# Shaping a nanobody against an SCP domain-containing protein

How can a binder cover a surface that is both charged and greasy? The site on this SCP domain-containing protein from Adineta steineri sets helical lysines and arginines beside strands bearing serines and aromatic rings. Burying a ring is usually favorable, whereas a buried polar group needs a partner to replace the water it loses.

Target: MIHYDDDNDDDEEDDDDEDEGAQRCAEQMARTGKLEHSPAEMRNLGRQTLGENFSASFQSELTGEKMVRKWMKEGKRYMFGFDGRKDTENFTQSVWQASREIGVGRARSEDGNWWYGVVVFDPPGNIPNQYSNNVFLPADKA

Starting nanobody (VHH): DVQLQESGGGLVQAGGSLRLSCAASGSISEFFITGWWRQAPGKEREFVARIDDDGEKTLADSVKGRFTISIDSAENTLALQMNRLKPEDTAVYYCFAEDNFVYWGQGTQVTVSS

Folding the sequences together gives this model.
């Protein structure tokens, strides 16, 4: 009786995945120790440079929930109806209505003390003169 | 930008108590996390205690039951009450605060004598 062992595995991976892009950006931040926007070419998936949120945490795990909570806290500084500033950009990108897809990456520094987290957004947000169409007041009134 | 200033350190006998305070240049309650770290001679900086933005507190196992962390809203300070101090608690104590960035104070020396 002849036994056959014909494995036909197709393991192709899609390198343009938003998660892979966010992961590369997080790894660069972890290598450099700089918490700043990634180079535009690192966030480009063919058509447009993706939007980017980022955060760091010291000796405490930087979970997705933690990143979102930190970015949403910026919202208390945002003046609705106006273009945002650098100190509110993670908030406005997080709630940007036109953005549809995200990618998530996290990386630790070489010495293990820092976590860096990145979320990229497609289409990008924080576009000048488009905030009033993309960032809305919360449902409750002040 | 953000400035943190510790106070309250000093020399104390084992079994004694100290209260450290940390003042911030802005409102202490606006940070996502505030807390304390310490560094003993020849050792790496280690976690002591923190408060999350919803008020949840976490303390290192080595200080649970002896240390209490709190925010004093009237004084706009982060406090660390340290009771039943041991020589092993001798260290420079650093205040930290975290929003999207992490900020450190200059440190205050705590020395616990036998």
């Amino acid at each position: 009786m002849i036994h056959y062992d014909d494995d036909n595995d197709d393991d192709e991976e899609d390198d343009d995945d938003e998660d892979e892009g966010a992961q590369r950006c997080a790894e660069q931040m972890a290598r450099t120790g700089k918490l700043e926007h990634s180079p535009a070419e690192m966030r480009n998936l063919g058509r447009q440079t993706l939007g980017e949120n980022f955060s760091a945490s010291f000796q405490s795990e930087l979970t997705g929930e933690k990143m979102v909570r930190k970015w949403m806290k910026e919202g208390k500084r945002y003046m609705f109806g106006f273009d945002g500033r650098k100190d509110t950009e993670n908030f406005t990108q997080s709630v940007w209505q036109a953005s549809r897809e995200i990618g998530v990456g996290r990386a630790r520094s070489e010495d293990g003390n820092w976590w860096y987290g990145v979320v990229v957004f497609d289409p990008p947000g924080n576009i000048p003169n488009q905030y009033s169409n993309n960032v809305f007041l919360p449902a409750d009134k002040a | 930008d953000v400035q943190l200033q510790e106070s309250g350190g000093g020399l104390v006998q084992a079994g004694g108590s100290l209260r450290l305070s940390c003042a911030a240049s802005g409102s202490i309650s606006e940070f996502f996390i505030t807390g304390w770290w310490r560094q003993a001679p020849g050792k790496e900086r280690e976690f002591v205690a923190r408060i999350d933005d919803d008020g949840e507190k976490t303390l290192a196992d080595s200080v649970k039951g002896r240390f209490t962390i709190s925010i004093d809203s009237a004084e706009n300070t982060l406090a660390l009450q340290m009771n039943r101090l041991k020589p092993e608690d001798t260290a420079v104590y650093y205040c930290f605060a975290e929003d999207n960035f992490v900020y450190w104070g200059q440190g205050t020396q705590v020395t616990v004598s036998s």

Residues are numbered sequentially along each chain, not by an antibody scheme. All structures and effects on binding are computed predictions, not measurements.

Initially, binder Phe32 in CDR1 lies against target Lys66, Arg69 and Lys70, and binder Asp53 in CDR2 pairs with that arginine. CDR3 reaches both helix and strands, while the binder's framework residues Trp37 and Trp104 rest on target Phe58. Each variant is built on the current lead, the best design so far.

## 1. Glu98Asp

Glu98Asp yields a binder predicted to grip the target less firmly than the starting design. Binder Glu98, in CDR3, forms salt bridges with target Lys66 and Lys70 and hydrogen-bonds to target Ser57. Aspartate keeps the charge but gives no reliable placement, suggesting that reach matters.

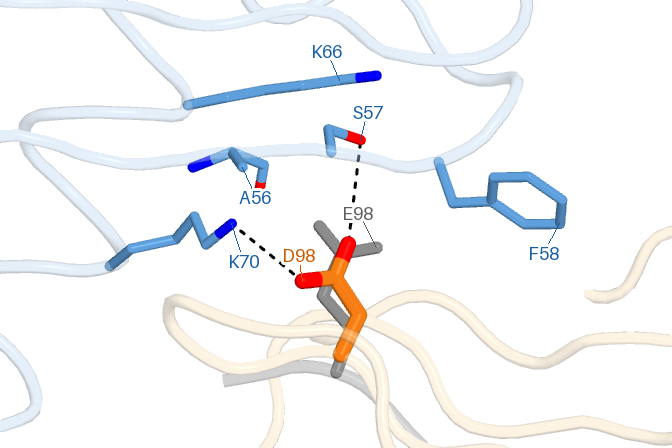
Glu98Asp, with the old side chain gray, the new one orange, and target residues including Ser57, Lys66 and Lys70 blue. The close-ups each come from a single predicted structure, whose polar contacts are dashed; the text goes by what most predictions agree on, which may be fewer bonds.

## 2. Ser29Glu + Asp53His + Glu98Arg

For this variant, predicted binding deteriorates sharply, and the pose becomes uncertain. Binder Ser29 only grazes target Lys73, but the two replaced acids supply salt bridges. Arginine at position 98 would face target lysines, so repulsion plausibly contributes.

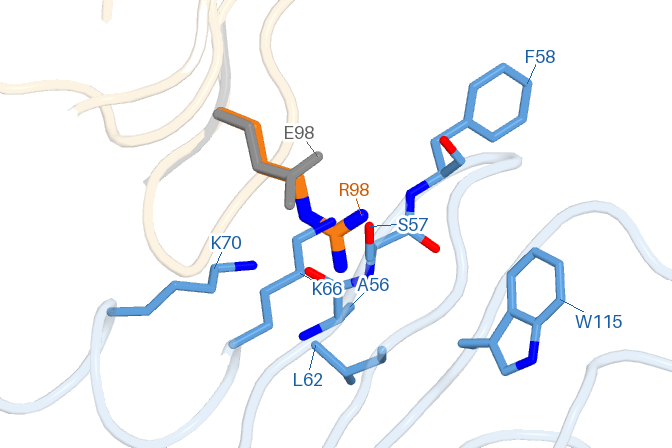
Glu98Arg overlaid on the lead's pose, near target Ser57, Lys66 and Lys70.

## 3. Glu30Asp + Phe32Trp

Should these CDR1 substitutions be made, recognition is expected to deteriorate greatly. No dependable complex emerges. Binder Glu30 is peripheral, whereas Phe32 lies along target Lys66, Arg69 and Lys70, whose hydrocarbon stems may fit a phenyl ring better than a bulkier indole.

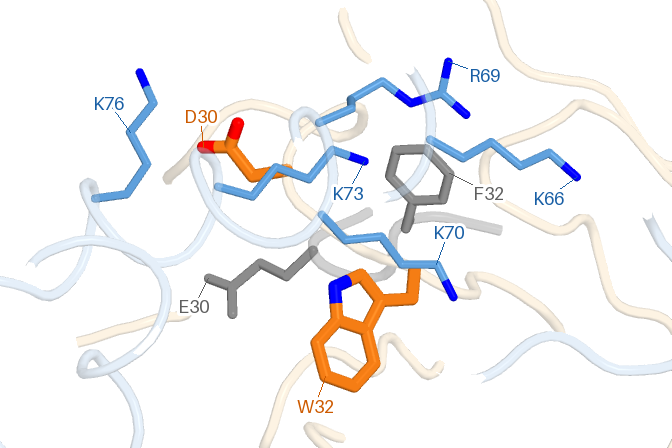
Phe32Trp and Glu30Asp with target Lys66, Arg69, Lys70 and Lys73.

## 4. Ser29Asp + Phe101Tyr

Carrying this pair, the modelled complex appears more stable, and the variant becomes the current lead. Binder Asp29 gains a backbone hydrogen bond with target Lys73. In CDR3, Tyr101 keeps the contact with target Leu35 and adds Phe54, while binder Glu30 settles against target Arg77. Either substitution could be responsible.

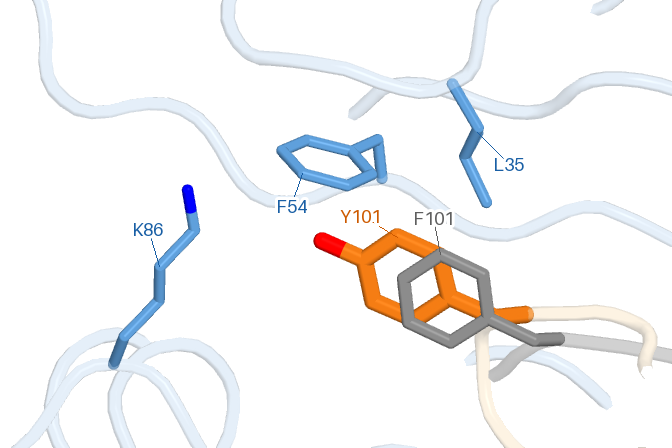
Phe101Tyr beside target Leu35, Phe54 and Lys86.

## 5. Asp99Glu + Asn100Asp + Tyr101Gly

Relative to the current lead, these CDR3 substitutions greatly weaken the predicted association, leaving no trustworthy pose. In the lead, binder Asp99 makes a backbone hydrogen bond with target Lys70, and binder Asn100 hydrogen-bonds to target Ser55, Trp71 and Glu74. An aspartate at 100 may repel that glutamate, while glycine removes the neighboring ring.

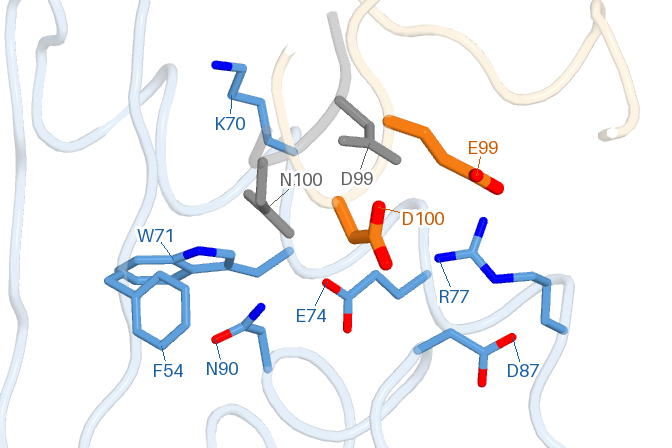
Asn100Asp and Asp99Glu overlaid on the lead's pose, near target Lys70, Trp71 and Glu74.

## 6. Phe32Leu + Asp53Ser + Val102Ile

The model says this combination severely weakens the interface, and it cannot place the binder with confidence. The changes remove the CDR1 ring and the acid paired with target Arg69, and enlarge a side chain touching target Trp114. Their effects cannot be separated.

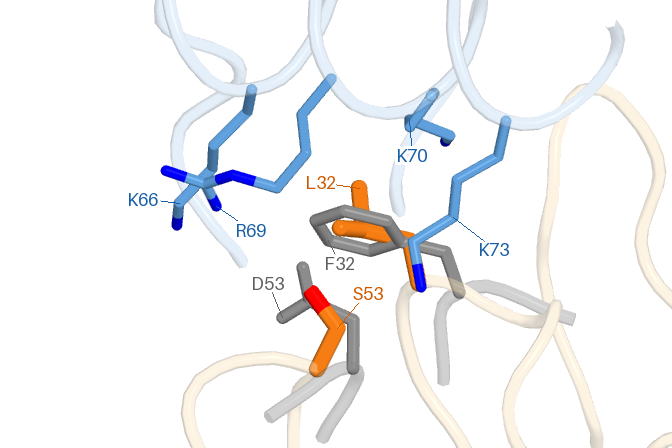
Phe32Leu and Asp53Ser with target Lys66, Arg69 and Lys70.

## 7. Glu30Arg + Asn100Tyr

This pair yields a binder predicted to grip far less firmly, with no settled pose. Binder Glu30 forms a salt bridge with target Arg77, which charge reversal would break. Tyrosine is probably too large to reproduce the hydrogen bonds of binder Asn100.

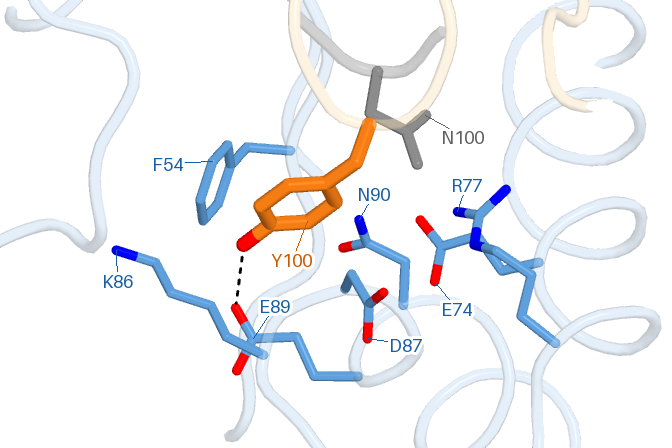
Asn100Tyr among target Phe54, Glu74, Arg77 and Asn90.

## 8. Ile33Val + Tyr101Arg

For this variant, computed binding deteriorates. Binder position 33, in CDR1, loses its faint touch on target Lys66. Binder Arg101 still meets target Leu35 but misses Phe54, so reduced packing may contribute.

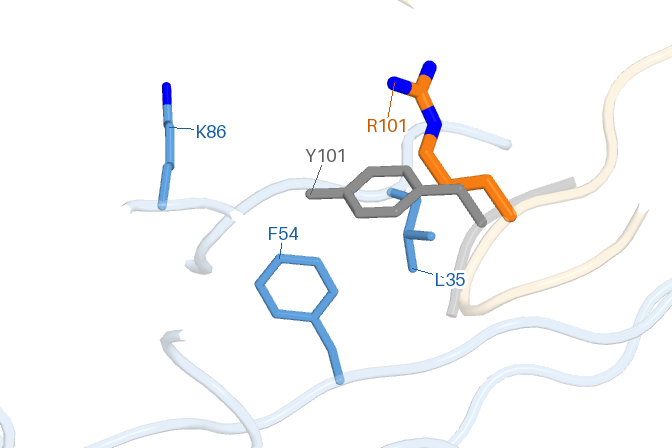
Tyr101Arg beside target Leu35, Phe54 and Lys86.

## 9. Glu30Asn

With Glu30Asn, recognition is expected to improve, making this the current lead. Binder Asn30 stays against target Arg77 but gives up the salt bridge. The contacts do not explain the gain, although exposed ion pairs often contribute little because water competes for both partners.

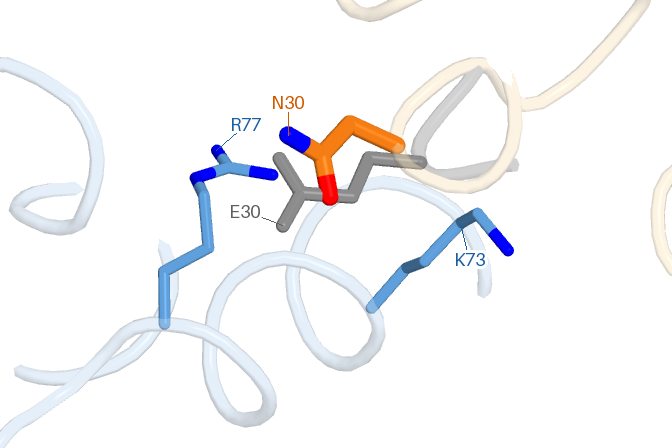
Glu30Asn beside target Lys73 and Arg77.

## 10. Phe31Leu + Glu56Asp + Tyr101Arg

Carrying these substitutions, the modelled complex appears less stable than the current lead. Binder position 31 still grazes target Lys73, and position 56 in CDR2 has no lasting contact either way. Binder Arg101 keeps the packing against target Leu35 and adds a hydrogen bond to its backbone. Nothing here clearly accounts for the loss.

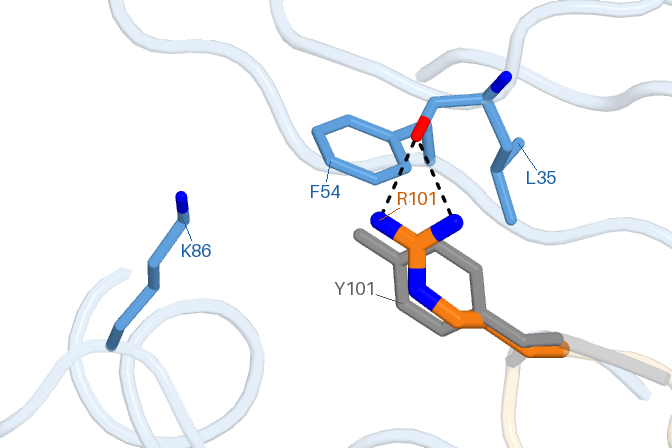
Tyr101Arg with target Leu35, Phe54 and Lys86.

## 11. Asn100Leu

Relative to the current lead, Asn100Leu greatly weakens the predicted association. Leucine rests on target Leu35 and Phe54, abandoning hydrogen bonds to Ser55, Trp71, Glu74 and the Ala56 backbone. Binder Asn30 and Phe96 also lose their respective contacts with target Arg77 and Phe58. Since leucine is close to asparagine in size, the polar amide is probably what matters.

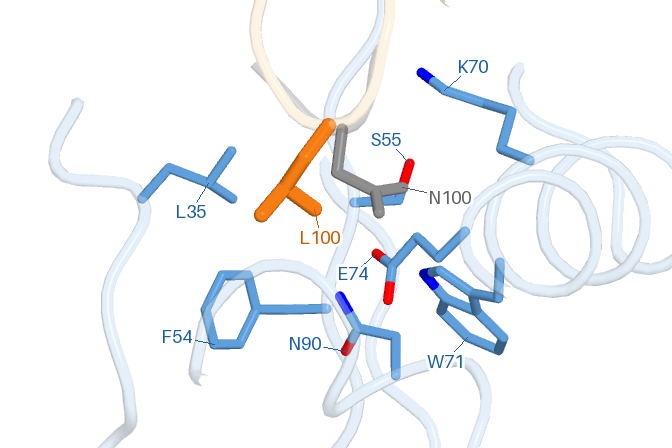
Asn100Leu among target Leu35, Phe54, Ser55, Trp71 and Glu74.

## 12. Tyr101Arg

The model says Tyr101Arg alone leaves the interface about as strong, and the current lead keeps tyrosine. Arginine again packs against target Leu35 and bonds to its backbone. This points to Phe31Leu, Glu56Asp or both as the liability in variant 10.

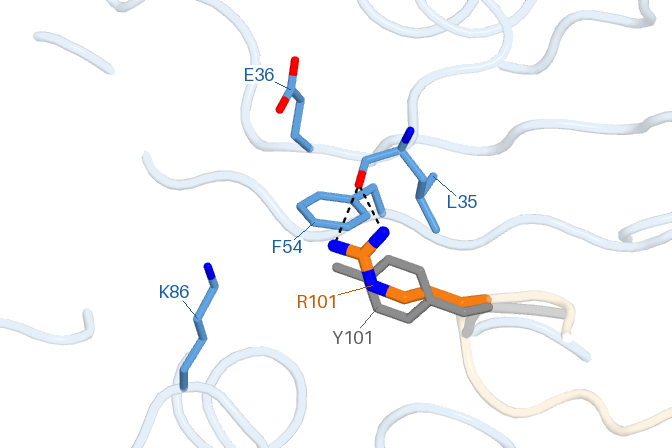
Tyr101Arg near target Leu35, Glu36 and Phe54.

## 13. Phe31Trp + Asp53Trp

These substitutions yield a binder predicted to hold the target much less firmly. Binder position 31 still only brushes target Lys73, while Trp53 leans on target Arg69 in place of the salt bridge. Lost charge pairing and added bulk are both plausible causes.

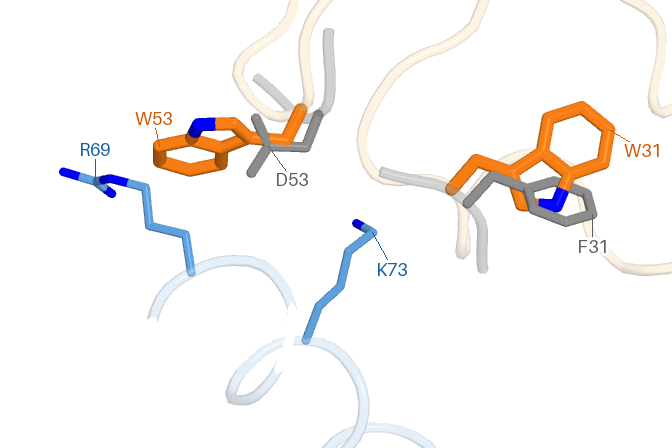
Asp53Trp and Phe31Trp with target Arg69 and Lys73.

## 14. Tyr101Lys

For the Tyr101Lys variant, predicted binding deteriorates sharply. Lysine retains contact with target Leu35, and binder Phe32 even gains one with target Lys73. Charge alone is an unlikely cause, since arginine is tolerated. Perhaps the flat groups of tyrosine and arginine fit better.

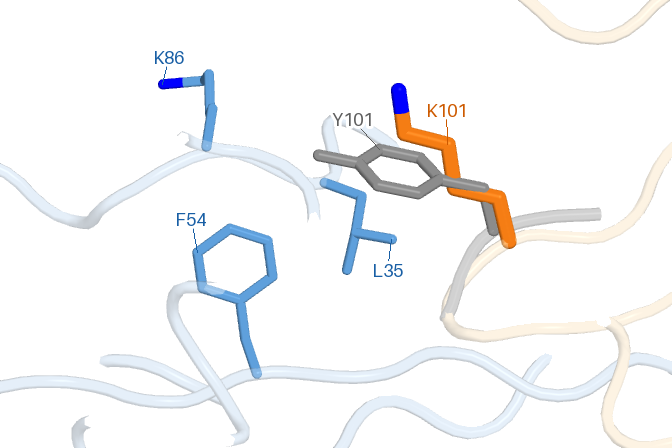
Tyr101Lys beside target Leu35, Phe54 and Lys86.

## 15. Asp52Asn + Asp53Val + Val102Gly

Should these substitutions be made, recognition is expected to improve, and all three enter the current lead. Binder position 52 makes no steady contact before or after. Binder Val53 lies against target Lys73, while binder Asp54 takes over the salt bridge to target Arg69.

In CDR3, Gly102 gives up valine's packing on target Phe58 and Trp114, only skimming the latter. Binder Phe96 now reaches that tryptophan, and binder Trp37 hydrogen-bonds to target Gln59. The interface may be resettling, but no single substitution can take the credit.

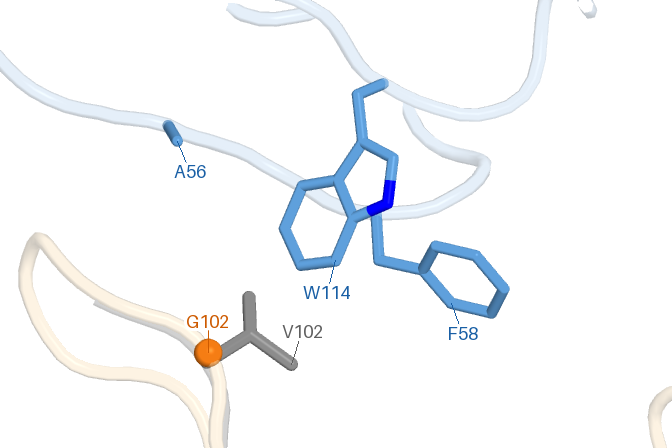
Val102Gly near target Ala56, Phe58 and Trp114.

## 16. Phe31Leu + Asp54Glu

Carrying this pair, the modelled complex appears far less stable, and its geometry is uncertain. One substitution alters a marginal contact with target Lys73, and the other lengthens the new partner of target Arg69. Either could be at fault.

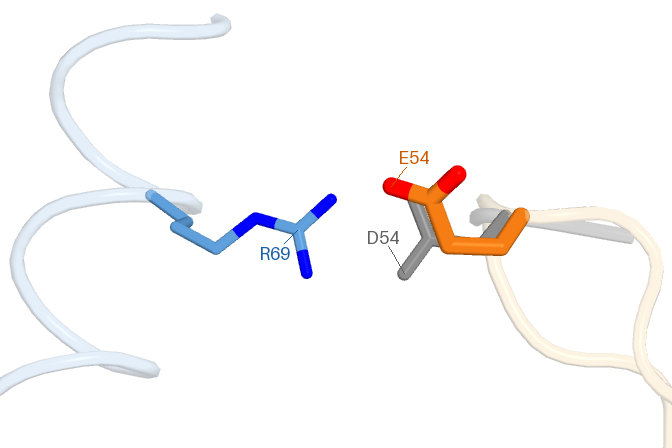
Asp54Glu overlaid on the lead's pose, beside target Arg69.

## 17. Asp54Glu

Relative to the current lead, Asp54Glu alone greatly weakens the predicted association. The salt bridge to target Arg69 survives, so the contacts leave the loss unexplained. The extra methylene may impose poorer geometry or cost more flexibility on binding.

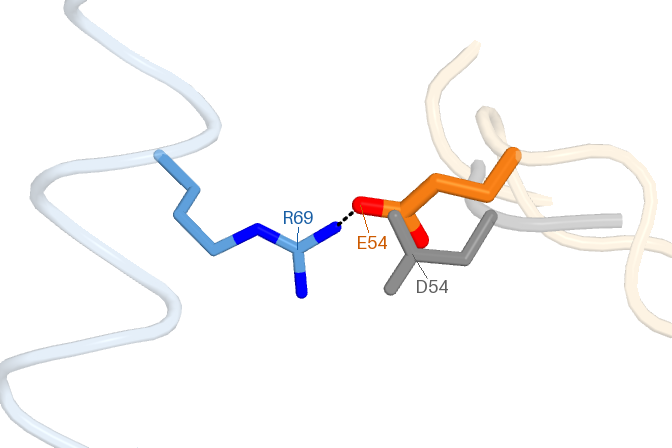
Asp54Glu beside target Arg69.

## 18. Phe31Leu

The model says Phe31Leu alone severely weakens the interface, with no reliable pose. Binder Phe31 hardly meets target Lys73, so its role may be indirect, perhaps supporting the shape of CDR1.

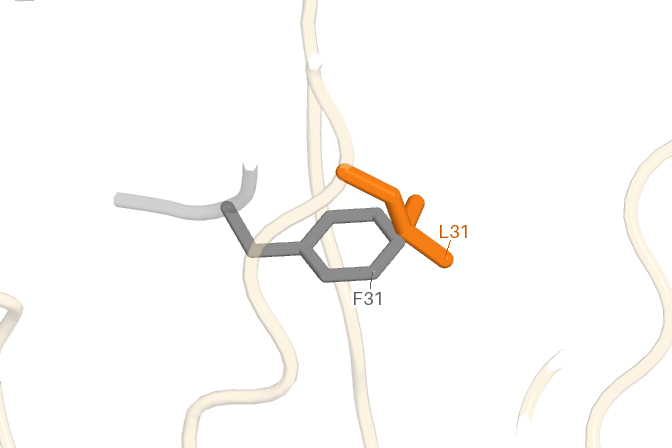
Phe31Leu overlaid on the lead's pose, with no target residue near enough to draw.

## What this target wants

The best design is variant 15, carrying Ser29Asp + Glu30Asn + Asp52Asn + Asp53Val + Phe101Tyr + Val102Gly. Its predicted binding is far better than that of the starting design, with moderate confidence in the interface.

Final nanobody: DVQLQESGGGLVQAGGSLRLSCAASGSIDNFFITGWWRQAPGKEREFVARINVDGEKTLADSVKGRFTISIDSAENTLALQMNRLKPEDTAVYYCFAEDNYGYWGQGTQVTVSS

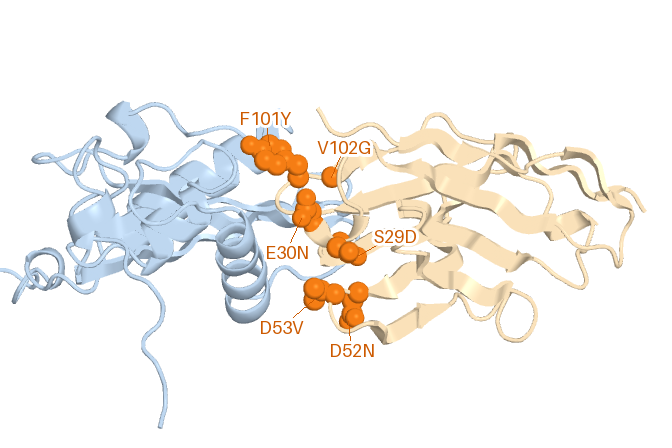
The final complex, with the target pale blue, the binder pale orange and side chains changed from the start as orange spheres.

The predictions favor precisely placed polar groups on the binder: glutamate at 98 to reach target Lys66 and Lys70, aspartate at 54 for target Arg69, and asparagine at 100 for target Ser55, Trp71 and Glu74. Around these, binder Phe32 covers the basic side chains' stems, Tyr101 meets target Leu35 and Phe54, and binder Trp37, Phe96 and Trp104 gather on target Phe58. Asparagine is preferred to glutamate at binder position 30, while Asp29, Asn52, Val53 and Gly102 are supported only in combinations.

On the binder, the predictions argue against shortening Glu98, lengthening Asp54, making position 100 hydrophobic, or placing lysine at 101. They also favor keeping Phe31, however little of the target it touches.